# Editing a Minibinder Against an Actinomycete Nuclease

A tryptophan, set in a helix between an arginine and a nearby glutamine, is the landmark of this site on a nuclease from Actinomycetes. Facing it is a helical minibinder of 64 residues. All structures and binding effects here are computed, not measured.

Target sequence: MSTGGAVKSRSHRPAAVIAAIGATLTLTACLPDPSSLTPSTVGPGIDGRVVRVVDGDTVDVQIDDGPQIRVRVLGIDTPETVKPDVPVQCWGPEASRWAHQILDGAQVRLSADLAADDVDKYGRSLRYITLPGGTDYSVLAAGEGMAREYPSHPTPLTKSAEIIAAQSNARSGQVGLWGPPCNGKSEN

Starting binder: MEKVESEEDVERLKELYKEAVKAGDRDKSLEYLRLLHAAGPNPENSALIREAFAEKDEEQAAKQ

Edits are always to the binder, and each design is compared with the working design, the best one so far.

## Design 1

How would you classify the predicted effect on binding of arginine 34 to lysine, arginine 50 to glutamate and phenylalanine 53 to tryptophan?

Result: Greatly decreased, with no reliable pose. In the starting binder's third helix, Arg50 forms a salt bridge with the target's Glu94, and Phe53 lies against its Arg97, Trp98 and Gln101. Arg34, in the second helix, has no steady partner. Glutamate facing Glu94 could be repelled, though no edit is isolated.

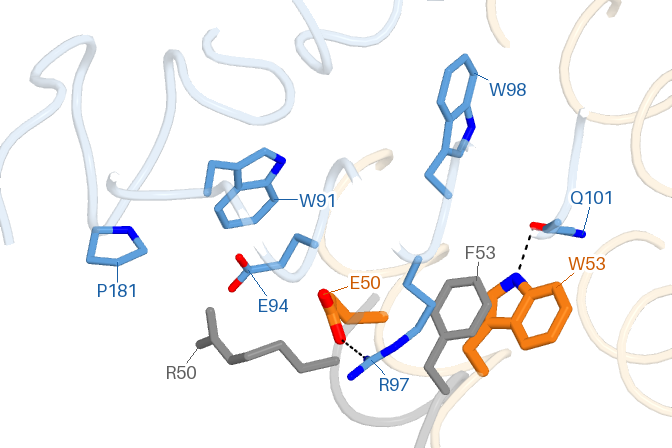
Arginine 50 to glutamate and phenylalanine 53 to tryptophan near target Glu94 and Trp98, with old side chains gray, new ones orange and target residues blue. In every panel, a dashed line is a polar contact in that particular model; the text follows the consensus of the predictions, so the two can differ.

## Design 2

Do valine 21 to serine and leucine 30 to valine do anything to predicted binding?

Result: Yes, they weaken it sharply, and the pose becomes uncertain. Leu30, in the second helix, nestles against the target's hydrophobic Trp98, Ile102 and Leu140, which a shorter valine may struggle to reach. Val21, in the first helix, only grazes target Gln101. Either edit could be responsible.

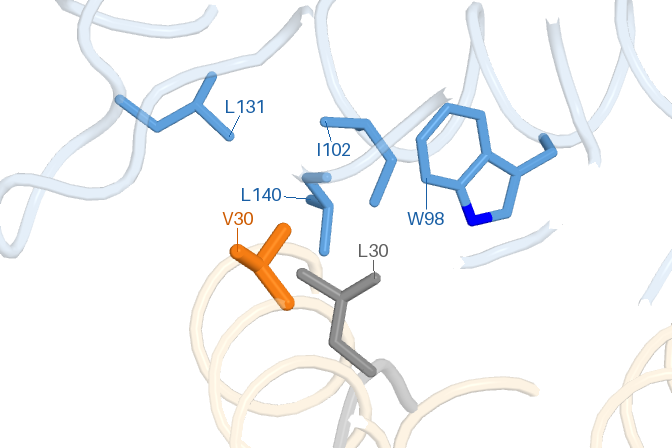
Leucine 30 to valine beside target Trp98, Ile102 and Leu140.

## Design 3

Could you tell me whether arginine 26 to aspartate improves predicted affinity?

Result: No, it drops steeply, leaving no dependable pose. From the second helix, Arg26 hydrogen-bonds to the backbone of the target's Ile102 and Asp104 and rests on Ile102 and Ala106. Aspartate is short, negative and unable to donate those bonds, which probably explains the loss.

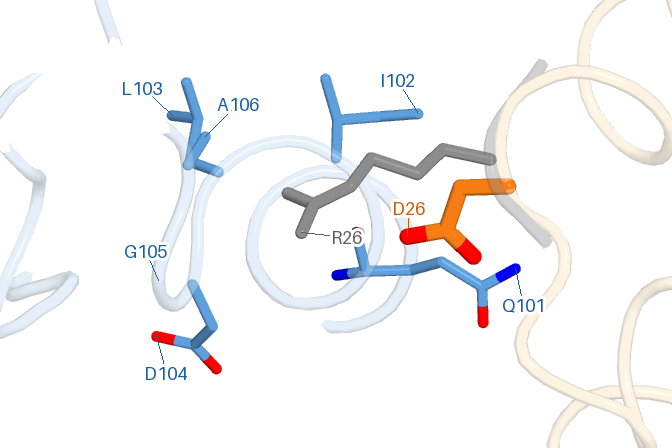
Arginine 26 to aspartate, overlaid on the earlier pose near target Ile102, Asp104 and Ala106.

## Design 4

How would you characterise the predicted outcome of proline 41 to leucine?

Result: Severely impaired binding, without a trustworthy pose. Pro41 sits in the loop between the second and third helices, touching the target's Gly173. Proline restricts the backbone, so it may matter for shaping that turn as well as for its contact.

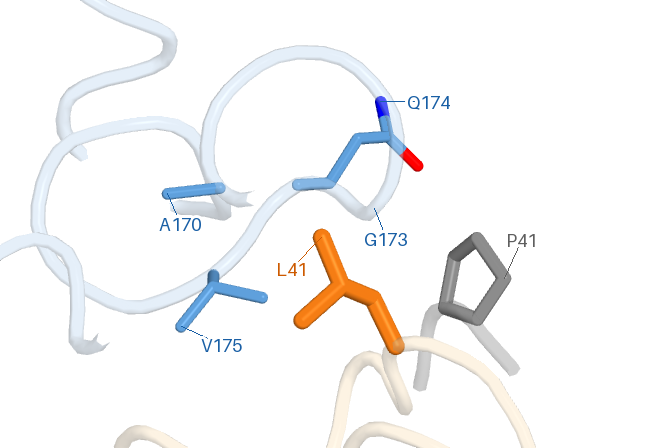
Proline 41 to leucine, overlaid on the earlier pose near target Gly173 and Val175.

## Design 5

Is valine 21 to serine, on its own, likely to make the binder stickier?

Result: No, likely far less sticky, and no pose is convincing. Val21's faint contact with target Gln101 hardly explains this; a small polar serine may disturb the binder's own packing. This edit alone could account for Design 2, leaving valine at position 30 unjudged.

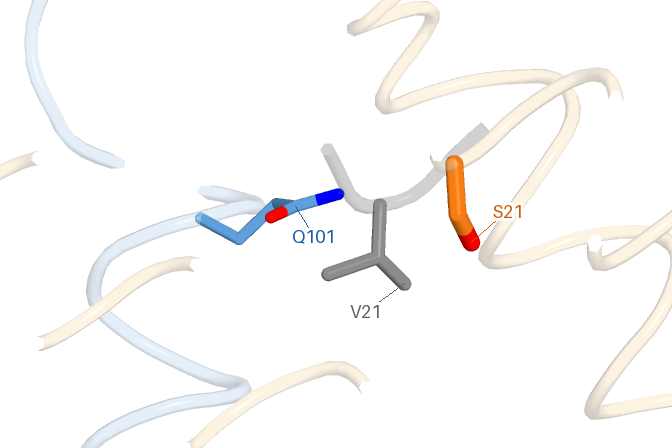
Valine 21 to serine, overlaid on the earlier pose near target Gln101.

## Design 6

Is predicted binding increased, decreased or unchanged by leucine 30 to tyrosine, serine 46 to methionine and phenylalanine 53 to glutamine?

Result: Greatly decreased, with the binder's placement unresolved. Tyrosine could crowd Leu30's hydrophobic patch, and methionine could crowd the spot where Ser46, in the third helix, meets target Trp91. Glutamine removes the ring lying on target Trp98. These effects cannot be separated.

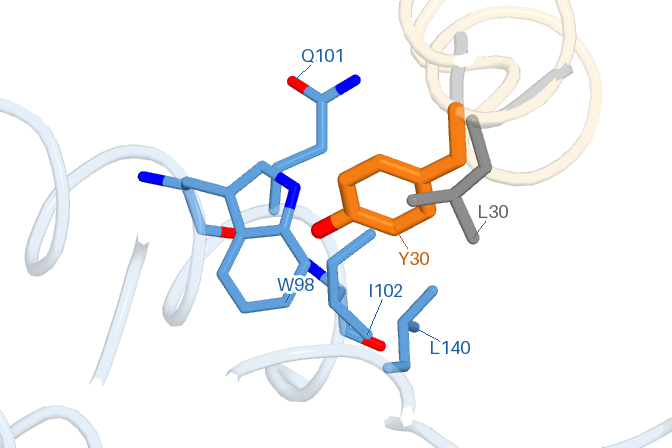
Leucine 30 to tyrosine, overlaid on the earlier pose near target Trp98, Ile102 and Leu140.

## Design 7

Do alanine 20 to tyrosine, arginine 26 to lysine and aspartate 57 to tyrosine alter predicted binding at all?

Result: Yes, they weaken it drastically, and no clear pose emerges. Lysine keeps Arg26's charge but lacks its broad hydrogen-bonding head. Tyrosine cannot replace the salt bridge from Asp57, in the third helix, to target Arg97. Ala20, a first-helix residue brushing target Gln101, gains much bulk. Any of these might contribute.

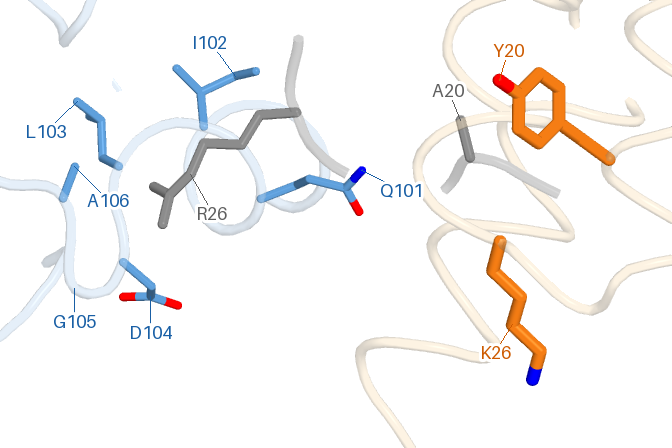
Arginine 26 to lysine and alanine 20 to tyrosine, overlaid on the earlier pose near target Gln101, Ile102 and Asp104.

## Design 8

Would you say that arginine 26 to threonine, histidine 37 to phenylalanine and aspartate 57 to alanine improve predicted affinity?

Result: No, it falls a long way, with no credible pose. Threonine probably cannot reach the target backbone that Arg26 holds, and alanine cannot pair with target Arg97. His37, in the second helix, leans on target Val175; phenylalanine's effect there is hidden among the other edits.

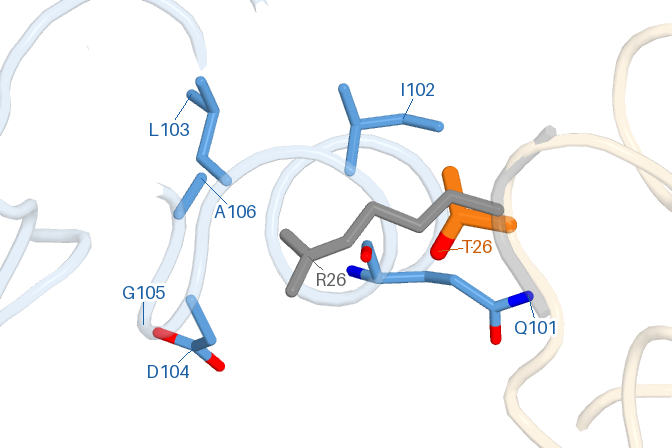
Arginine 26 to threonine, overlaid on the earlier pose near target Ile102 and Asp104.

## Design 9

What binding outcome is predicted for isoleucine 49 to phenylalanine with phenylalanine 53 to tyrosine?

Result: Heavily impaired binding, and an undetermined pose. Ile49, in the third helix, fits against the target's Trp91 and Met146, where a rigid ring may be too large. Tyrosine adds a hydroxyl to the ring facing target Trp98. This pair alone cannot show which matters.

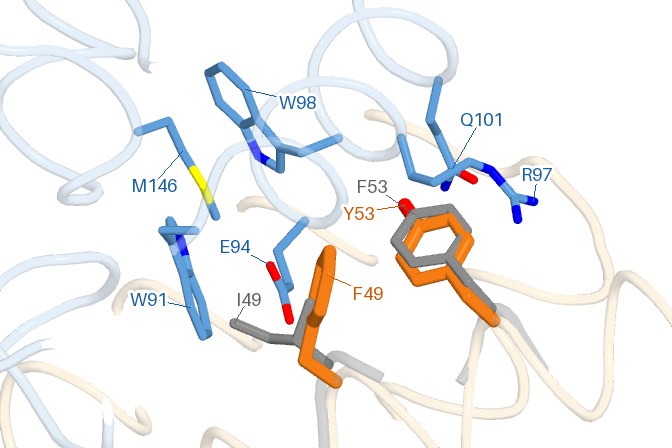
Isoleucine 49 to phenylalanine and phenylalanine 53 to tyrosine, overlaid on the earlier pose near target Trp91, Trp98 and Met146.

## Design 10

Are alanine 20 to histidine and valine 21 to threonine likely to make the binder stickier?

Result: No, likely much less sticky, with no settled pose. Both original residues merely skim target Gln101, so contacts explain little. As in Design 5, a hydroxyl arrives at position 21, but the larger histidine could also be responsible.

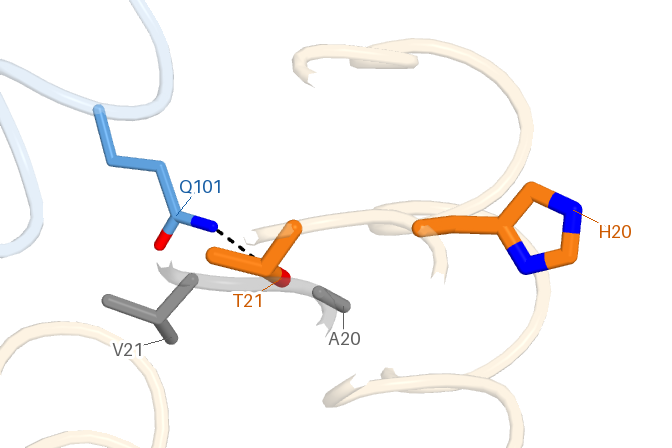
Valine 21 to threonine and alanine 20 to histidine near target Gln101.

## Design 11

How would you classify the predicted effect of leucine 30 to isoleucine?

Result: Increased binding, so this becomes the working design. Ile30 keeps the contacts with target Ile102 and Leu140 but gives up Trp98. The contacts alone do not explain the gain; the same hydrophobic bulk, branched differently, may simply fit better.

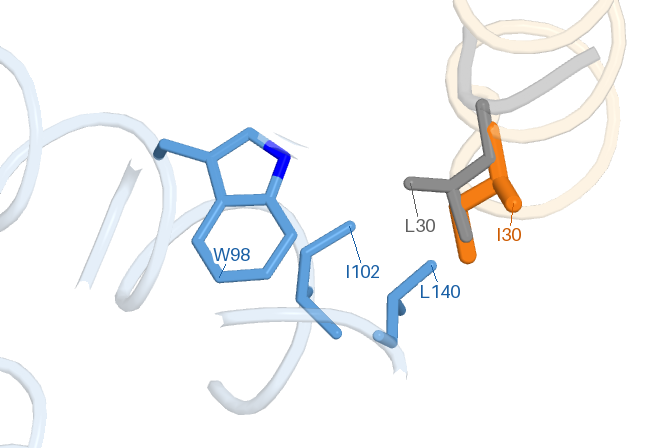
Leucine 30 to isoleucine beside target Trp98, Ile102 and Leu140.

## Design 12

Do aspartate 25 to asparagine and serine 46 to leucine do anything to predicted binding?

Result: Yes, they weaken it greatly, and the pose is no longer reliable. In the working design, Ser46 touches target Trp91 and hydrogen-bonds to the backbone of target Gly176. Leucine is bulkier and has no hydroxyl for that bond. However, Asp25, a loop residue just reaching target Gln101, loses its charge too.

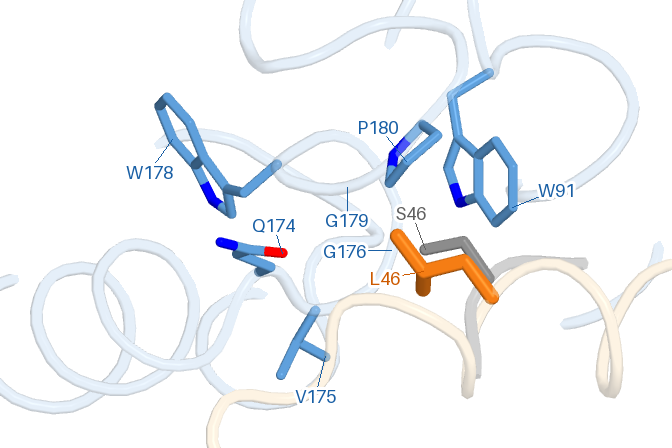
Serine 46 to leucine, overlaid on the earlier pose near target Trp91 and Gly176.

## Design 13

Could you tell me whether arginine 34 to glutamate, phenylalanine 53 to isoleucine and aspartate 57 to asparagine improve predicted affinity?

Result: No, it plunges, leaving the pose in doubt. Arg34 lightly touches target Glu144, which could repel a glutamate. Isoleucine lacks Phe53's flat face, and asparagine lacks the charge that pairs with target Arg97. All are plausible causes.

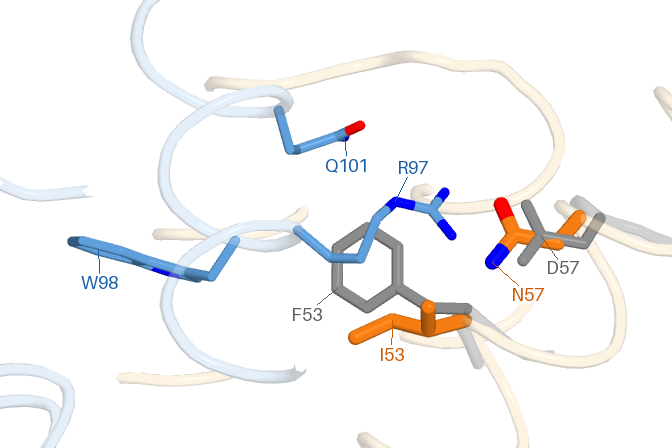
Phenylalanine 53 to isoleucine and aspartate 57 to asparagine, overlaid on the earlier pose near target Arg97, Trp98 and Gln101.

## Design 14

How would you characterise the predicted outcome of leucine 33 to phenylalanine with alanine 62 to lysine?

Result: Essentially unchanged binding, so neither edit is kept here. Leu33, in the second helix, rests on target Glu144; the larger phenylalanine also reaches target Val175, while His37 gains packing and a backbone hydrogen bond with target Asn169. Position 62, late in the third helix, makes no lasting contact either way. Extra contacts need not bring a predicted gain.

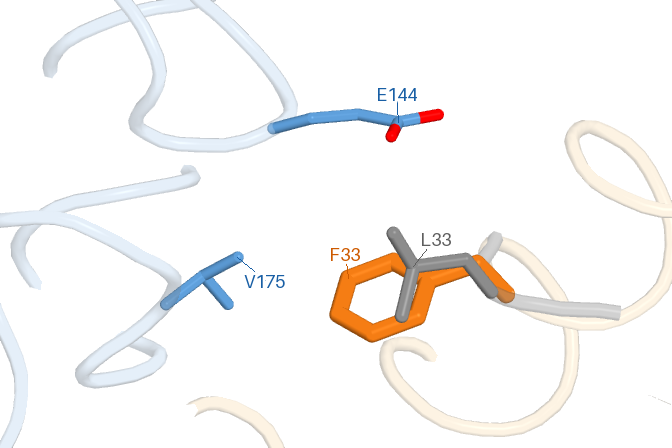
Leucine 33 to phenylalanine beside target Glu144 and Val175.

## Design 15

Are glutamate 15 to arginine, leucine 33 to phenylalanine and histidine 37 to leucine likely to make the binder stickier?

Result: Yes, likely stickier, and all three enter the working design. Phe33 again spans target Glu144 and Val175. Leu37 stays on Val175 but forfeits the hydrogen bond His37 had made to Glu144. Two hydrophobic side chains may cover that valine better. Position 15, in the first helix, has no steady target contact before or after, yet its charge reversal could contribute.

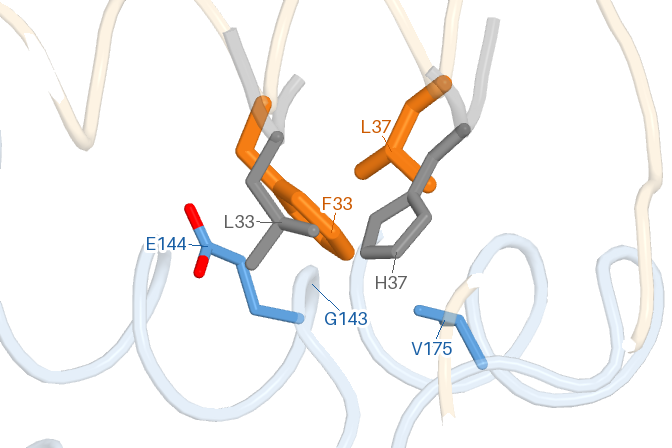
Histidine 37 to leucine and leucine 33 to phenylalanine beside target Glu144 and Val175.

## Design 16

Is predicted binding increased, decreased or unchanged by alanine 20 to asparagine with asparagine 42 to histidine?

Result: Decreased, so both are dropped. Position 20 still grazes target Gln101. Loop residue Asn42 brushes target Gly173 and Gln174, whereas histidine brushes only Gly173, and neighbouring Pro43 leaves target Pro180. The loop may shift, but such small contact changes give no firm explanation.

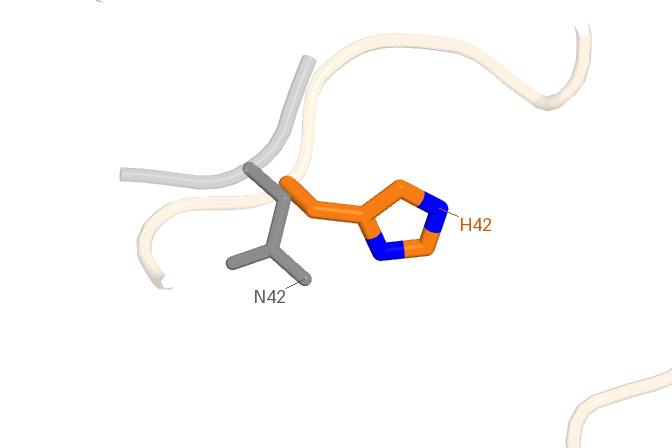
Asparagine 42 to histidine, with no target residue close enough to draw.

## Design 17

Do arginine 34 to glutamine and asparagine 45 to leucine do anything to predicted binding?

Result: Yes, they strengthen it, and both join the working design. Neither original residue has a steady partner at this stage. Gln34 now hydrogen-bonds to target Glu144, and Leu45, in the third helix, just reaches target Val175. Either may help. The binder's Pro41 and Pro43 lose their contacts with target Gly173 and Pro180, suggesting these are dispensable.

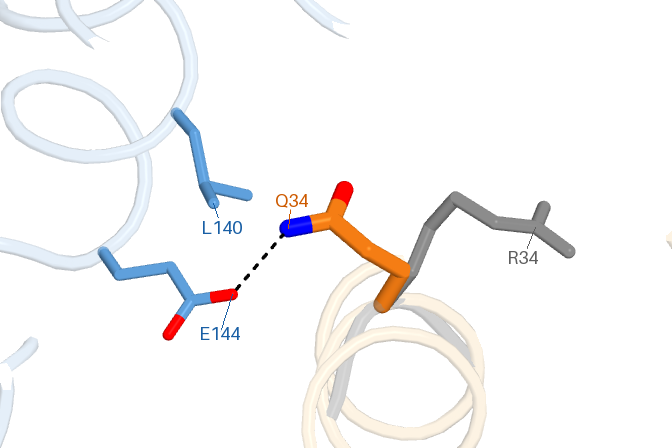
Arginine 34 to glutamine near target Leu140 and Glu144, with the old binder overlaid on the new pose.

## Design 18

Would you say that lysine 3 to leucine and phenylalanine 53 to tyrosine improve predicted affinity?

Result: No, it holds about steady, and the working design stays. Position 3, near the binder's N-terminus, has no steady contact in either form. Tyr53 covers target Arg97, Trp98 and Gln101 as phenylalanine does. This tolerance points to isoleucine 49 to phenylalanine as the likelier problem in Design 9, although the surrounding binder differs.

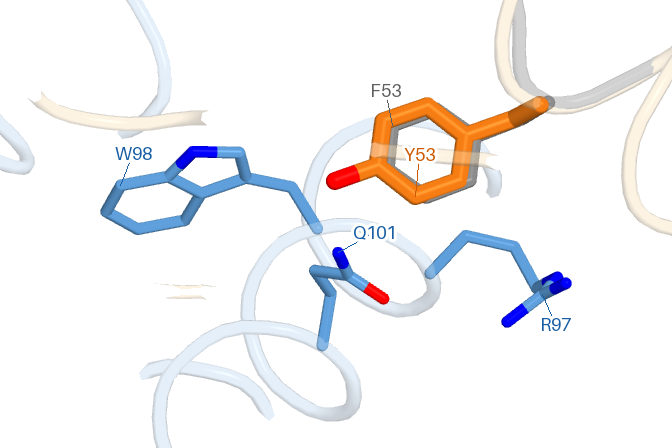
Phenylalanine 53 to tyrosine beside target Arg97, Trp98 and Gln101.

## The overall best design

Design 17 is the best, with a confidently modelled interface and far better predicted binding than the start. Its edits leave it with Arg15, Ile30, Phe33, Gln34, Leu37 and Leu45.

Final binder: MEKVESEEDVERLKRLYKEAVKAGDRDKSIEYFQLLLAAGPNPELSALIREAFAEKDEEQAAKQ

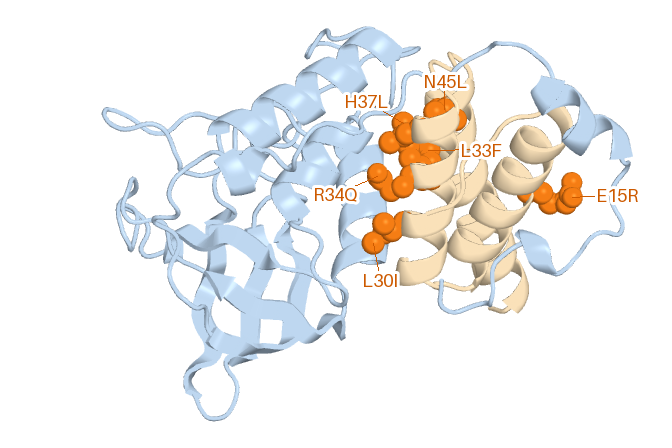
The final complex, with the target pale blue, the binder pale orange and side chains that differ from the start as orange spheres.

## What this target wants

On the binder's second helix, the predictions favor arginine at 26 to hydrogen-bond with the target backbone at Ile102 and Asp104, and isoleucine at 30 against target Ile102 and Leu140. Hydrophobic Phe33 and Leu37 cover target Val175, while Gln34 offers a neutral hydrogen-bond donor to target Glu144; these three improve predictions only as parts of combined edits.

On the third helix, they favor a small serine at 46 beside target Gly176, isoleucine at 49 on target Trp91 and Met146, and phenylalanine or tyrosine at 53 over target Trp98. Around these, Arg50, Lys56 and Asp57 pair with the target's Glu94, Gln101 and Arg97, respectively. Support here comes from modelled contacts and combined edits, and Lys56 is untested.

The clearest things to avoid are aspartate at 26, serine at 21 and leucine at 41, each a large predicted loss on its own. More tentatively, the predictions discourage extra bulk at 20, 46 and 49, acidic side chains facing target Glu94 or Glu144, and removing the charge at 57.